Tuning a minibinder against a Globicatella DUF2922 protein

The surface our binder covers combines a helical face, beta strands and neighboring loops, with greasy and charged side chains close together. It belongs to a DUF2922 domain-containing protein from Globicatella, and the sequence shown may be just one domain. Nothing here is measured: every structure and outcome is a computer prediction.

Target: MAEVTTTNLELQIKNAAGKAKVVRVPEPSLGLDRVTTEKAAQDLIEANIFVDDSGDPYVTNVGARYVKRTVDEIYNVENEPAV

Starting design: SKRERFFKLFAKFFLLILKRERSEEEKREMKRLAREMREIEEELGGELPIDEEEHSFDIDGKKLTIREDAKDGDLVIEMN

Modelled complex:
């Protein structure tokens, strides 16, 4: 394979102090829209299962995005056959 | 352990939250899972249930892996 693309879905939430937490989902379902992603993040917030080091709950639904990363590898000696 | 049970419940919950359409049974299951997770959190005394170890579960033929990224503290959920 000469080119590898990976896709992550990122859901960002914040606590009352403005500290961000990102829930990152590698290789997500594609084509998720705002309604679905906003509801998912809201459900996470309402489950109230995230706290920061200080015990502050995450309460702000900030946003969601697909993040794509493409690697076109020029060389990698670890992928080369032994001679 | 209570933490491992929590992560299994969380994995099931997470499989459902990204679905565009959920049946009434799935909606009911989500509420049950959230309640059980909250009960475990209370039993742990308000400690964060998520730890530095990677947790993997097979649920409905899918492998879910839950871990915390040491670099930024982000929650990473892998689904196969």
């Amino acid at each position: 394979m000469a080119e590898v693309t990976t896709t992550n879905l990122e859901l960002q939430i914040k606590n009352a102090a403005g500290k961000a937490k990102v829930v990152r989902v590698p290789e997500p379902s594609l084509g998720l829209d705002r309604v679905t992603t906003e509801k998912a993040a809201q459900d996470l917030i309402e489950a109230n299962i995230f706290v920061d080091d200080s015990g502050d709950p995450y309460v702000t639904n900030v946003g969601a995005r697909y993040v794509k990363r493409t690697v076109d590898e020029i060389y990698n000696v670890e992928n080369e056959p032994a001679v | 352990s209570k933490r491992e049970r929590f992560f299994k419940l969380f994995a099931k919950f997470f499989l459902l939250i990204l679905k565009r359409e959920r049946s009434e049974e799935e909606k009911r299951e989500m509420k049950r899972l959230a309640r059980e997770m909250r009960e475990i959190e209370e039993e742990l005394g308000g400690e964060l249930p998520i730890d530095e170890e990677e947790h993997s579960f097979d649920i409905d033929g899918k492998k879910l892996t839950i871990r915390e990224d040491a670099k930024d503290g982000d929650l990473v959920i892998e689904m196969n």

The 80-residue binder meets this surface with two helices, a sheet and connecting loops. In each round, a script mutates the best design so far, and the variant is compared with that design. Mutations are always in the binder.

Round 1. Problem: What comes of changing phenylalanine 13 to leucine and aspartate 69 to tryptophan? Phe13, in the first helix, rests against target Asp43, while Asp69, in the second strand, forms a salt bridge with target Arg24. Solution: Predicted binding is weaker, and both are dropped. The variant has no reliable placement on the target, so its contacts cannot be read. Tryptophan cannot supply aspartate's charge, but either mutation could be responsible.

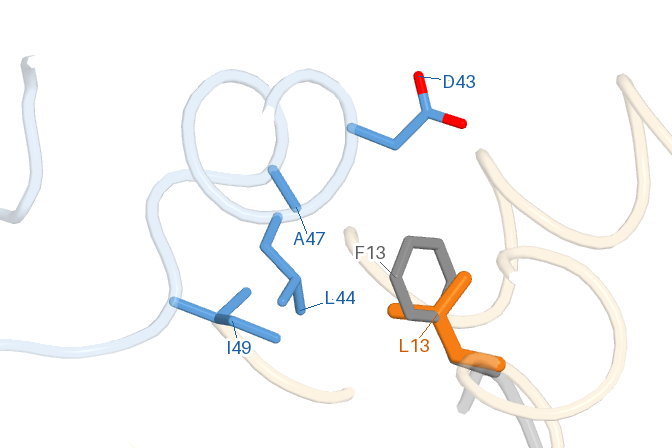
Phenylalanine 13 to leucine near target Asp43, Leu44, Ala47 and Ile49, with the old side chain gray, the new one orange and target residues blue. Here and below, any dashes link polar atoms that lie close in one sampled model; the discussion ignores those that don't recur across predictions.

Round 2. Problem: How does leucine 75 to isoleucine fare? This third-strand residue makes backbone hydrogen bonds with target Val22 and Arg24, and touches target Val23 and Phe50. Solution: It outperforms in silico and is carried forward. Ile75 keeps the hydrogen bonds and Val23, though it loses Phe50. The contacts don't explain the gain, but side chains that branch next to the backbone suit strands, so isoleucine may steady the pairing.

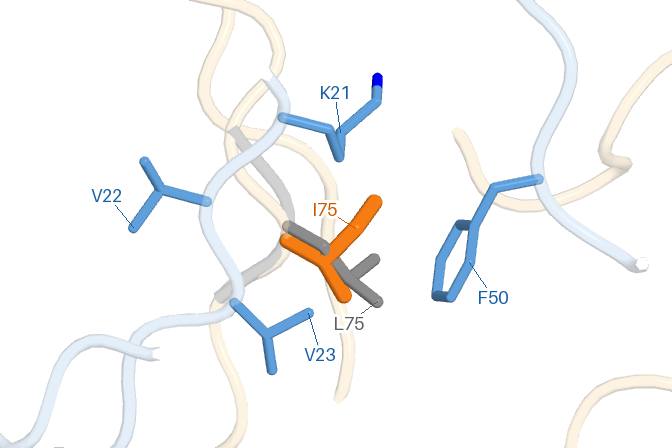
Leucine 75 to isoleucine beside target Val22, Val23 and Phe50.

Round 3. Problem: What about alanine 34 to leucine with aspartate 74 to asparagine? Ala34, in the second helix, touches target Ala47. Asp74, in the third strand, lies against target Val22 and pairs with target Arg24. Solution: The calculation disfavors the pair. Leu34 still meets Ala47, while Asn74 hydrogen-bonds to the Val22 backbone but has no salt bridge. The missing charge is a plausible cause, though the bulkier leucine may contribute.

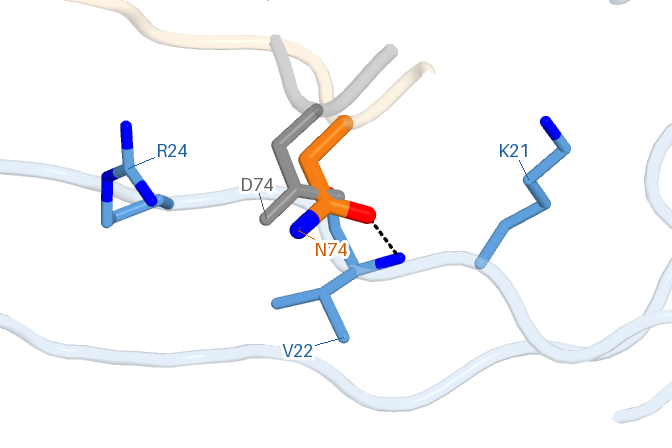
Aspartate 74 to asparagine near target Lys21, Val22 and Arg24.

Round 4. Problem: What follows from glutamate 41 to isoleucine and aspartate 74 to lysine? Glu41, in the second helix, leans on target Ile49, and Asp74 pairs with target Arg24. Solution: Predicted binding is far weaker, and no trustworthy complex emerges. Lysine would bring a positive charge toward Arg24, so repulsion is a reasonable guess, but the two mutations are not separated.

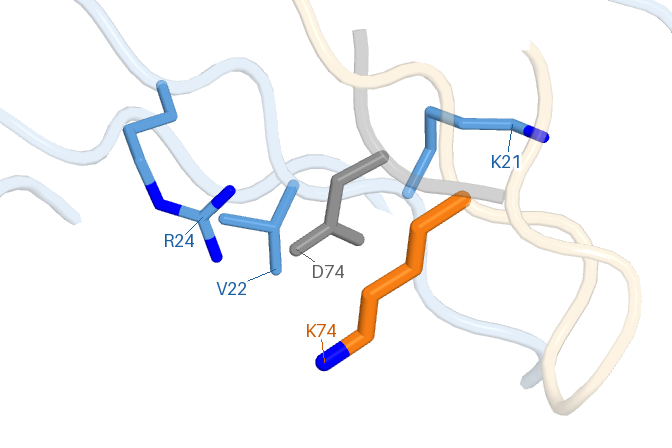
Aspartate 74 to lysine near target Lys21, Val22 and Arg24.

Round 5. Problem: How do glutamate 68 to tyrosine and isoleucine 75 to methionine compare? Glu68, in the second strand, forms a salt bridge with target Lys21, and Ile75 touches target Val23. Solution: The variant underperforms in silico. Tyr68 only grazes target Asp52, while Met75 keeps its backbone bonds and trades Val23 for Phe50. Binder Asp69 and Asp72 also lose their salt bridges to target Arg24, so poorer charge pairing may be the cost.

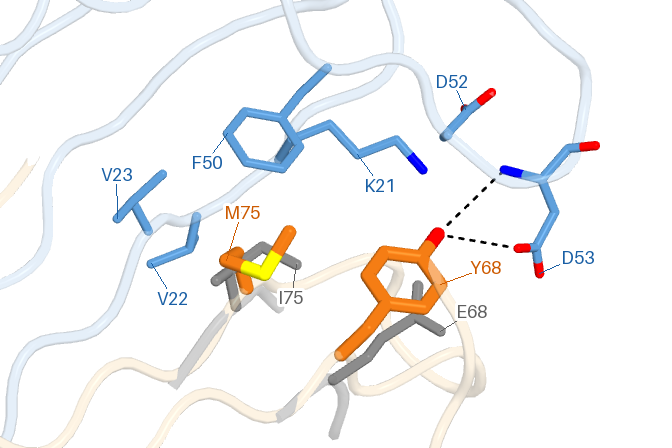
Isoleucine 75 to methionine and glutamate 68 to tyrosine near target Lys21, Val23, Phe50 and Asp52.

Round 6. Problem: What is the effect of leucine 48 to alanine plus isoleucine 77 to glutamine? Leu48, in a loop, touches target Phe50. Ile77, in the third strand, contacts target Val23 and bonds to the target's Arg24 backbone. Solution: The calculation strongly disfavors this variant and cannot place it with confidence. Both mutations remove greasy bulk, which probably leaves the interface or the binder's own core poorly filled.

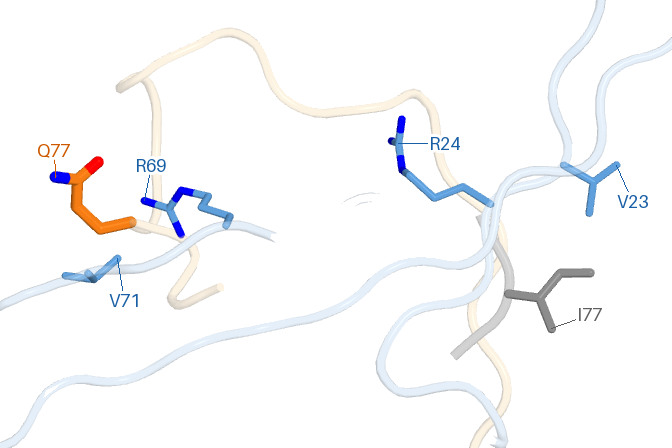
Isoleucine 77 to glutamine near target Val23 and Arg24, with the variant laid onto the earlier design's pose.

Round 7. Problem: What happens with isoleucine 17 to leucine and glutamate 78 to arginine? Ile17, in the first helix, sits against target Ala40 and Leu44. Glu78, in the third strand, touches target Pro26. Solution: Predicted binding is stronger, and both are kept. The old contacts survive, while Leu17 adds target Asp43 and Arg78 forms a salt bridge with target Glu27. Leucine's liking for helices and the new charge pair could each help.

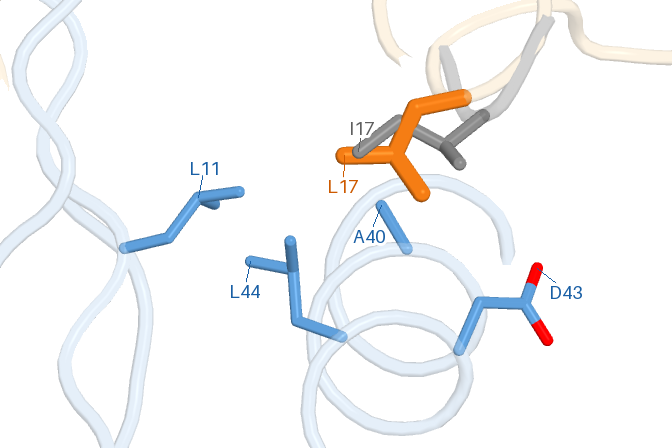
Isoleucine 17 to leucine beside target Ala40, Asp43 and Leu44.

Round 8. Problem: How does the design take leucine 18 to methionine with isoleucine 77 to threonine? Leu18, in the first helix, contacts target Leu9 and Leu32, and Ile77 lies against target Val23. Solution: It underperforms badly in silico, with no dependable binding position. Threonine puts a hydroxyl in a greasy spot and methionine is more flexible than leucine, but this round cannot say which matters.

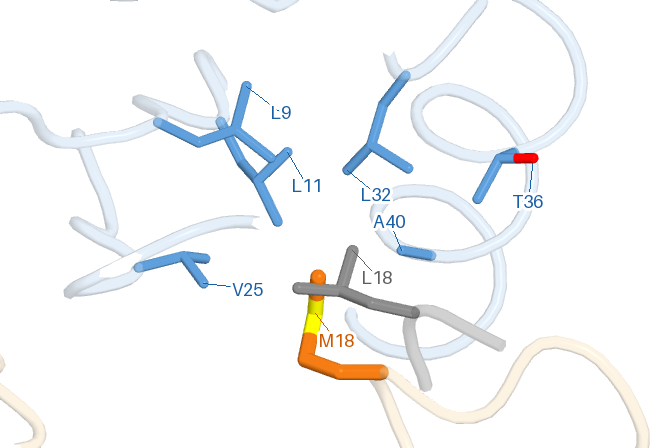
Leucine 18 to methionine near target Leu9, Leu11 and Leu32.

Round 9. Problem: What comes of glutamate 41 to arginine and histidine 55 to arginine? Glu41 touches target Ile49, while His55, in the first strand, has no lasting target contact. Solution: The calculation favors the pair, which joins the best design so far. Arg41 hydrogen-bonds to the backbone of target Asn48 and Ile49, and lies along Ile49 and Val51. Arg55 stays unengaged. Arginine's long reach and ability to donate hydrogen bonds make position 41 the likelier contributor, though it is not tested alone.

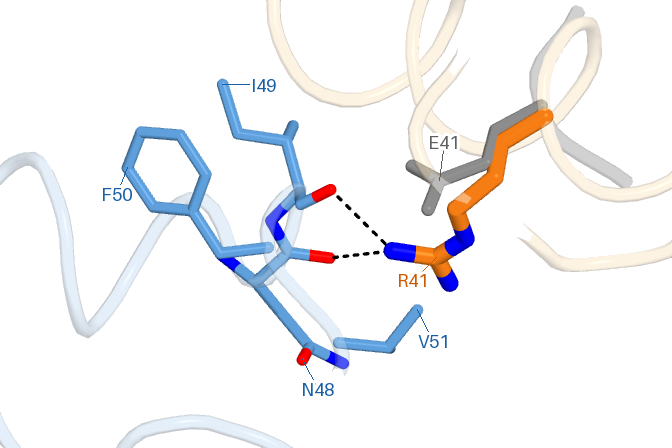
Glutamate 41 to arginine beside target Asn48, Ile49 and Val51.

Round 10. Problem: What about aspartate 72 to serine with valine 76 to glutamine? Asp72, in a loop, pairs with target Arg24, and Val76, in the third strand, rests on target Pro26. Solution: Predicted binding is much weaker. Ser72 merely brushes target Lys21, Gln76 still meets Pro26, and binder Gly73 loses its backbone bond to Lys21. The missing salt bridge or the loss of strand-friendly valine might be responsible.

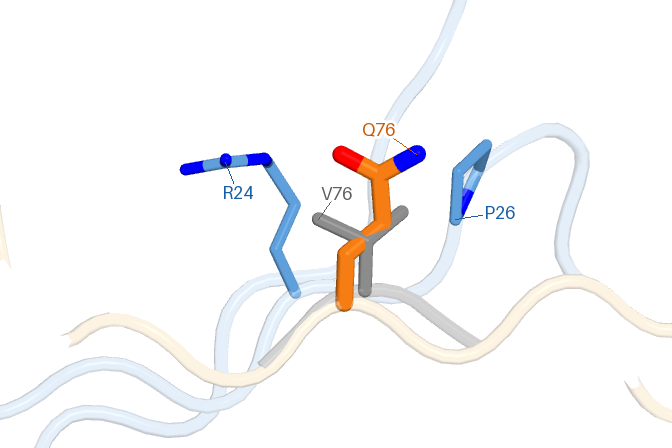
Valine 76 to glutamine near target Arg24 and Pro26.

Round 11. Problem: How do leucine 17 to methionine and aspartate 72 to asparagine fare? Leu17 contacts target Ala40 and Leu44, and Asp72 pairs with target Arg24. Solution: Together they underperform in silico. Met17 keeps both partners, but Asn72 hardly reaches Arg24. Binder Phe14 and Leu18 slip off target Val23 and Leu9 respectively, suggesting that the first helix sits less snugly.

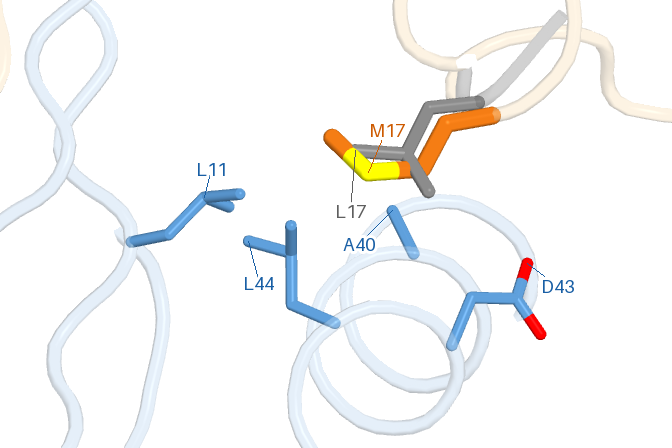
Leucine 17 to methionine beside target Ala40, Asp43 and Leu44.

Round 12. Problem: What does isoleucine 77 to threonine do alone? Ile77 touches target Val23 and bonds to the target's Arg24 backbone. Solution: The calculation strongly disfavors it. Thr77 keeps the backbone bond but loses Val23. Both side chains branch alike, so the smaller size and polar hydroxyl are the likely trouble. That also fits the glutamine of round 6 and could account for round 8.

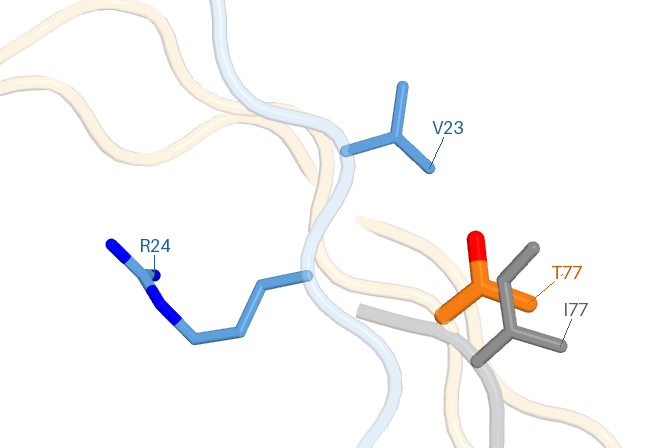
Isoleucine 77 to threonine near target Val23 and Arg24.

Round 13. Problem: What follows from leucine 18 to histidine and glutamate 68 to arginine? Leu18 contacts target Leu9 and Leu32, while Glu68 now only skims target Lys21. Solution: Predicted binding weakens. His18 holds no steady contact, and Arg68 lightly brushes target Val51, Asp53 and Tyr58. Binder Phe14 also leaves target Val23 and Val25. A polar ring probably suits this greasy patch poorly, although Arg68 may share responsibility.

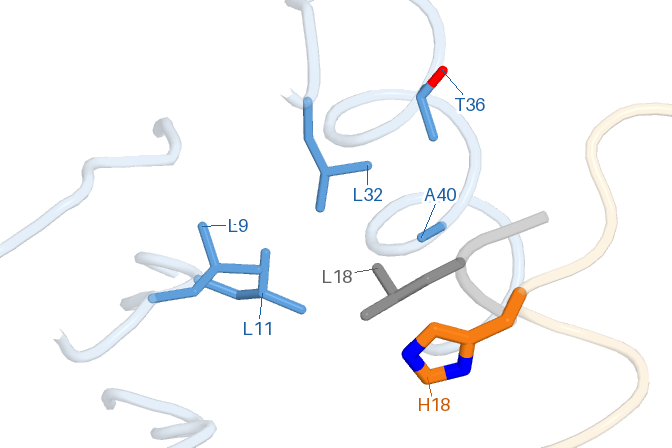
Leucine 18 to histidine near target Leu9, Leu11 and Leu32.

Round 14. Problem: What is the effect of phenylalanine 14 to valine with aspartate 74 to histidine? Phe14, in the first helix, covers target Val23 and Val25, and Asp74 pairs with target Arg24. Solution: The variant underperforms by a wide margin in silico. Val14 seems too short to reach its partners, and His74 keeps target Val22 without the salt bridge. Both losses plausibly count.

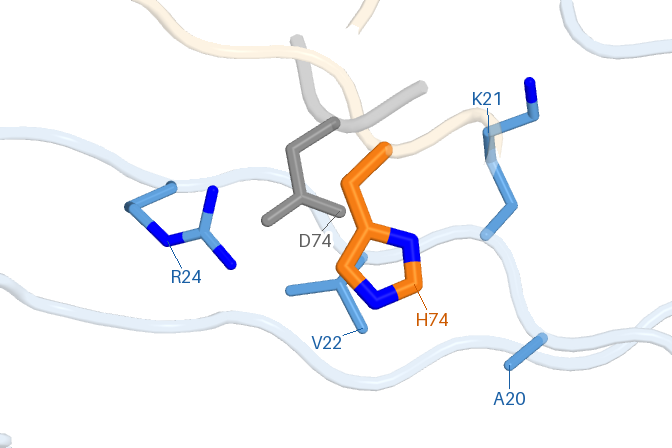
Aspartate 74 to histidine near target Val22 and Arg24.

Round 15. Problem: What does leucine 18 to methionine do by itself? Leu18 rests against target Leu9 and Leu32. Solution: Predicted binding is essentially unchanged, and leucine stays. Met18 makes light contact with target Leu9, Leu11, Leu32, Thr36 and Ala40. The pocket seems to tolerate another greasy side chain of similar size, which further implicates threonine in round 8.

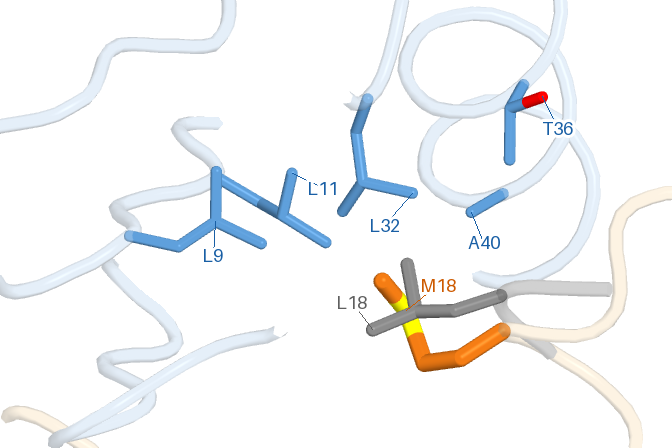
Leucine 18 to methionine among target Leu9, Leu11, Leu32, Thr36 and Ala40.

Round 16. Problem: How do phenylalanine 10 to leucine and arginine 20 to tyrosine compare? Phe10, in the first helix, touches target Ile49 and Phe50. Arg20, in a loop, forms a salt bridge with target Asp33. Solution: The pair is disfavored by the calculation. Leu10 only grazes Phe50, and Tyr20 just skirts target Asp33 and Thr36. Looser packing and the lost charge pair are both credible causes.

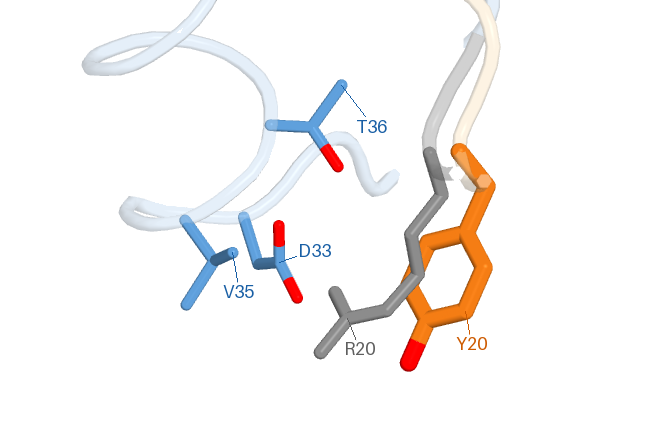
Arginine 20 to tyrosine near target Asp33 and Thr36.

Round 17. Problem: What happens with arginine 22 to tyrosine and arginine 41 to leucine? Arg22, in a loop, pairs with target Asp43, and Arg41 bonds to the backbone of target Asn48 and Ile49. Solution: Predicted binding is weaker. Tyr22 leans on target Lys39 and offers Asp43 a hydrogen bond in place of the salt bridge. Leu41 touches Ile49, but its side chain cannot hydrogen-bond. Either arginine may be missed.

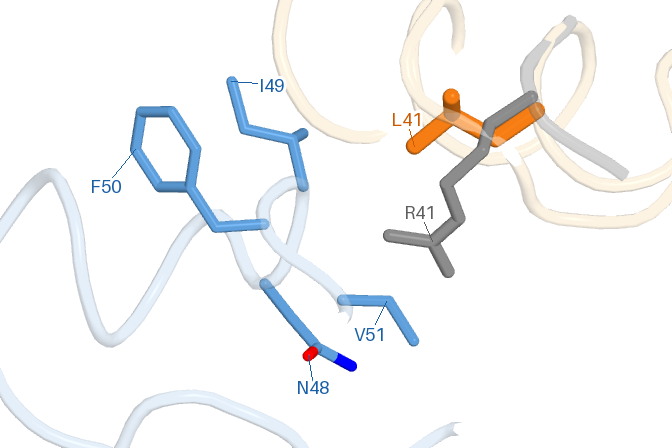
Arginine 41 to leucine beside target Asn48, Ile49 and Val51.

Round 18. Problem: What about arginine 67 to tryptophan with aspartate 72 to serine? Arg67, in the second strand, sits near the like-charged target Arg24, with which Asp72 forms a salt bridge. Solution: This variant outperforms in silico and is carried forward. Trp67 makes no lasting target contact, and Ser72 only brushes Arg24. Relieving the repulsion may outweigh losing the bridge. Since serine is tolerated here, glutamine 76 becomes the likelier culprit in round 10.

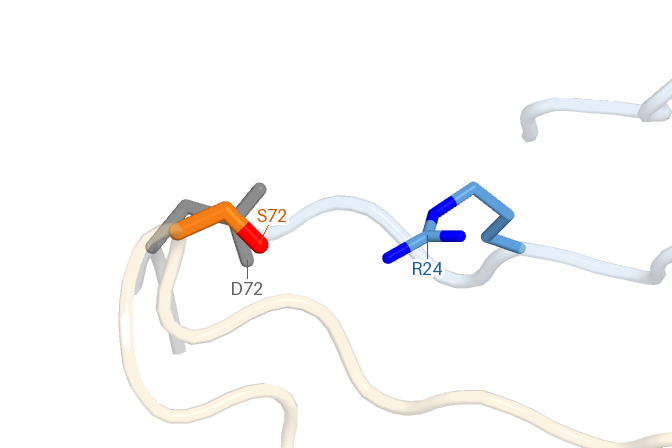
Aspartate 72 to serine near target Arg24.

Round 19. Problem: What comes of alanine 34 to leucine with aspartate 74 to serine? Ala34 touches target Ala47. Asp74 contacts target Val22 and pairs with Arg24, though it also sits near the target's like-charged Glu10. Solution: The calculation disfavors the variant. Leu34 keeps Ala47, and Ser74 keeps Val22 but gives Arg24 only a hydrogen bond. Every replacement of Asp74 accompanies a decline, suggesting that its charge matters, though none is tested alone.

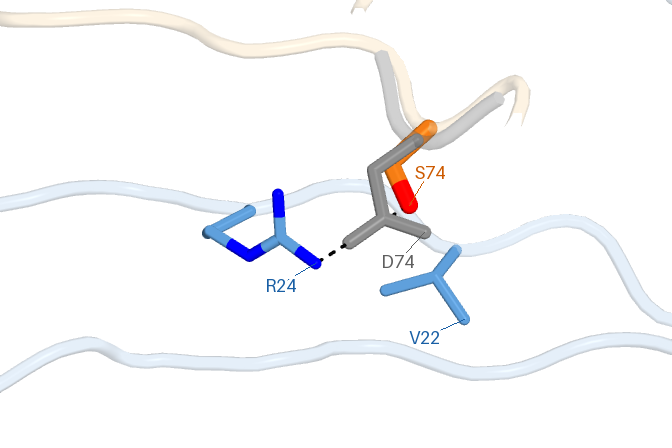
Aspartate 74 to serine near target Val22 and Arg24.

The overall best is the design from round 18, with a confidently modelled interface and far stronger predicted binding than the start. It carries Leu17, Arg41, Arg55, Trp67, Ser72, Ile75 and Arg78.

Final design: SKRERFFKLFAKFFLLLLKRERSEEEKREMKRLAREMREIREELGGELPIDEEERSFDIDGKKLTIWEDAKSGDIVIRMN

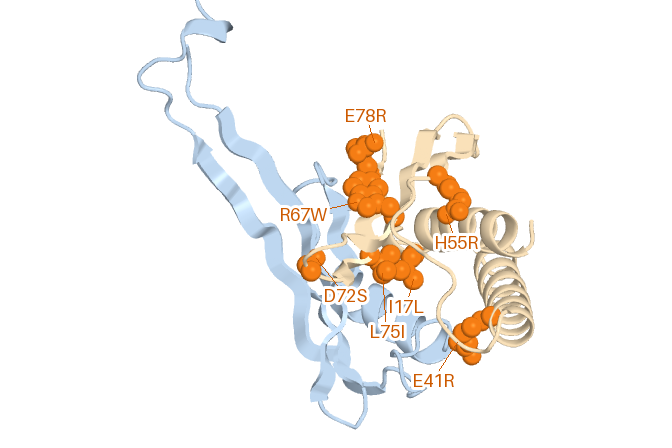
The whole final complex, with the target pale blue, the binder pale orange and side chains that differ from the start as orange spheres.

So what does this target want? The predictions favor a binder strand paired with the backbone of target Val22 and Arg24, with isoleucine at binder positions 75 and 77 and probably valine at 76, against target Pro26. Ile77 no longer touches target Val23 in the final model, so its value may partly lie in supporting the binder's fold.

They also favor large greasy side chains on the first helix: Phe10 against target Ile49 and Phe50, Phe14 over target Val23 and Val25, Leu17 against target Ala40 and Leu44, and leucine or methionine at 18 by target Leu9. Around these, the favored design sets binder Asp69 and Asp74 against target Arg24, Arg20 against target Asp33, Arg22 against target Asp43, and Arg41 along the target's Asn48 and Ile49 backbone.

The clearest thing to avoid is a polar side chain at binder position 77. On less certain evidence from paired mutations, the predictions also argue against shrinking the phenylalanines, removing the charge of Asp74, or placing positive charge beside target Arg24.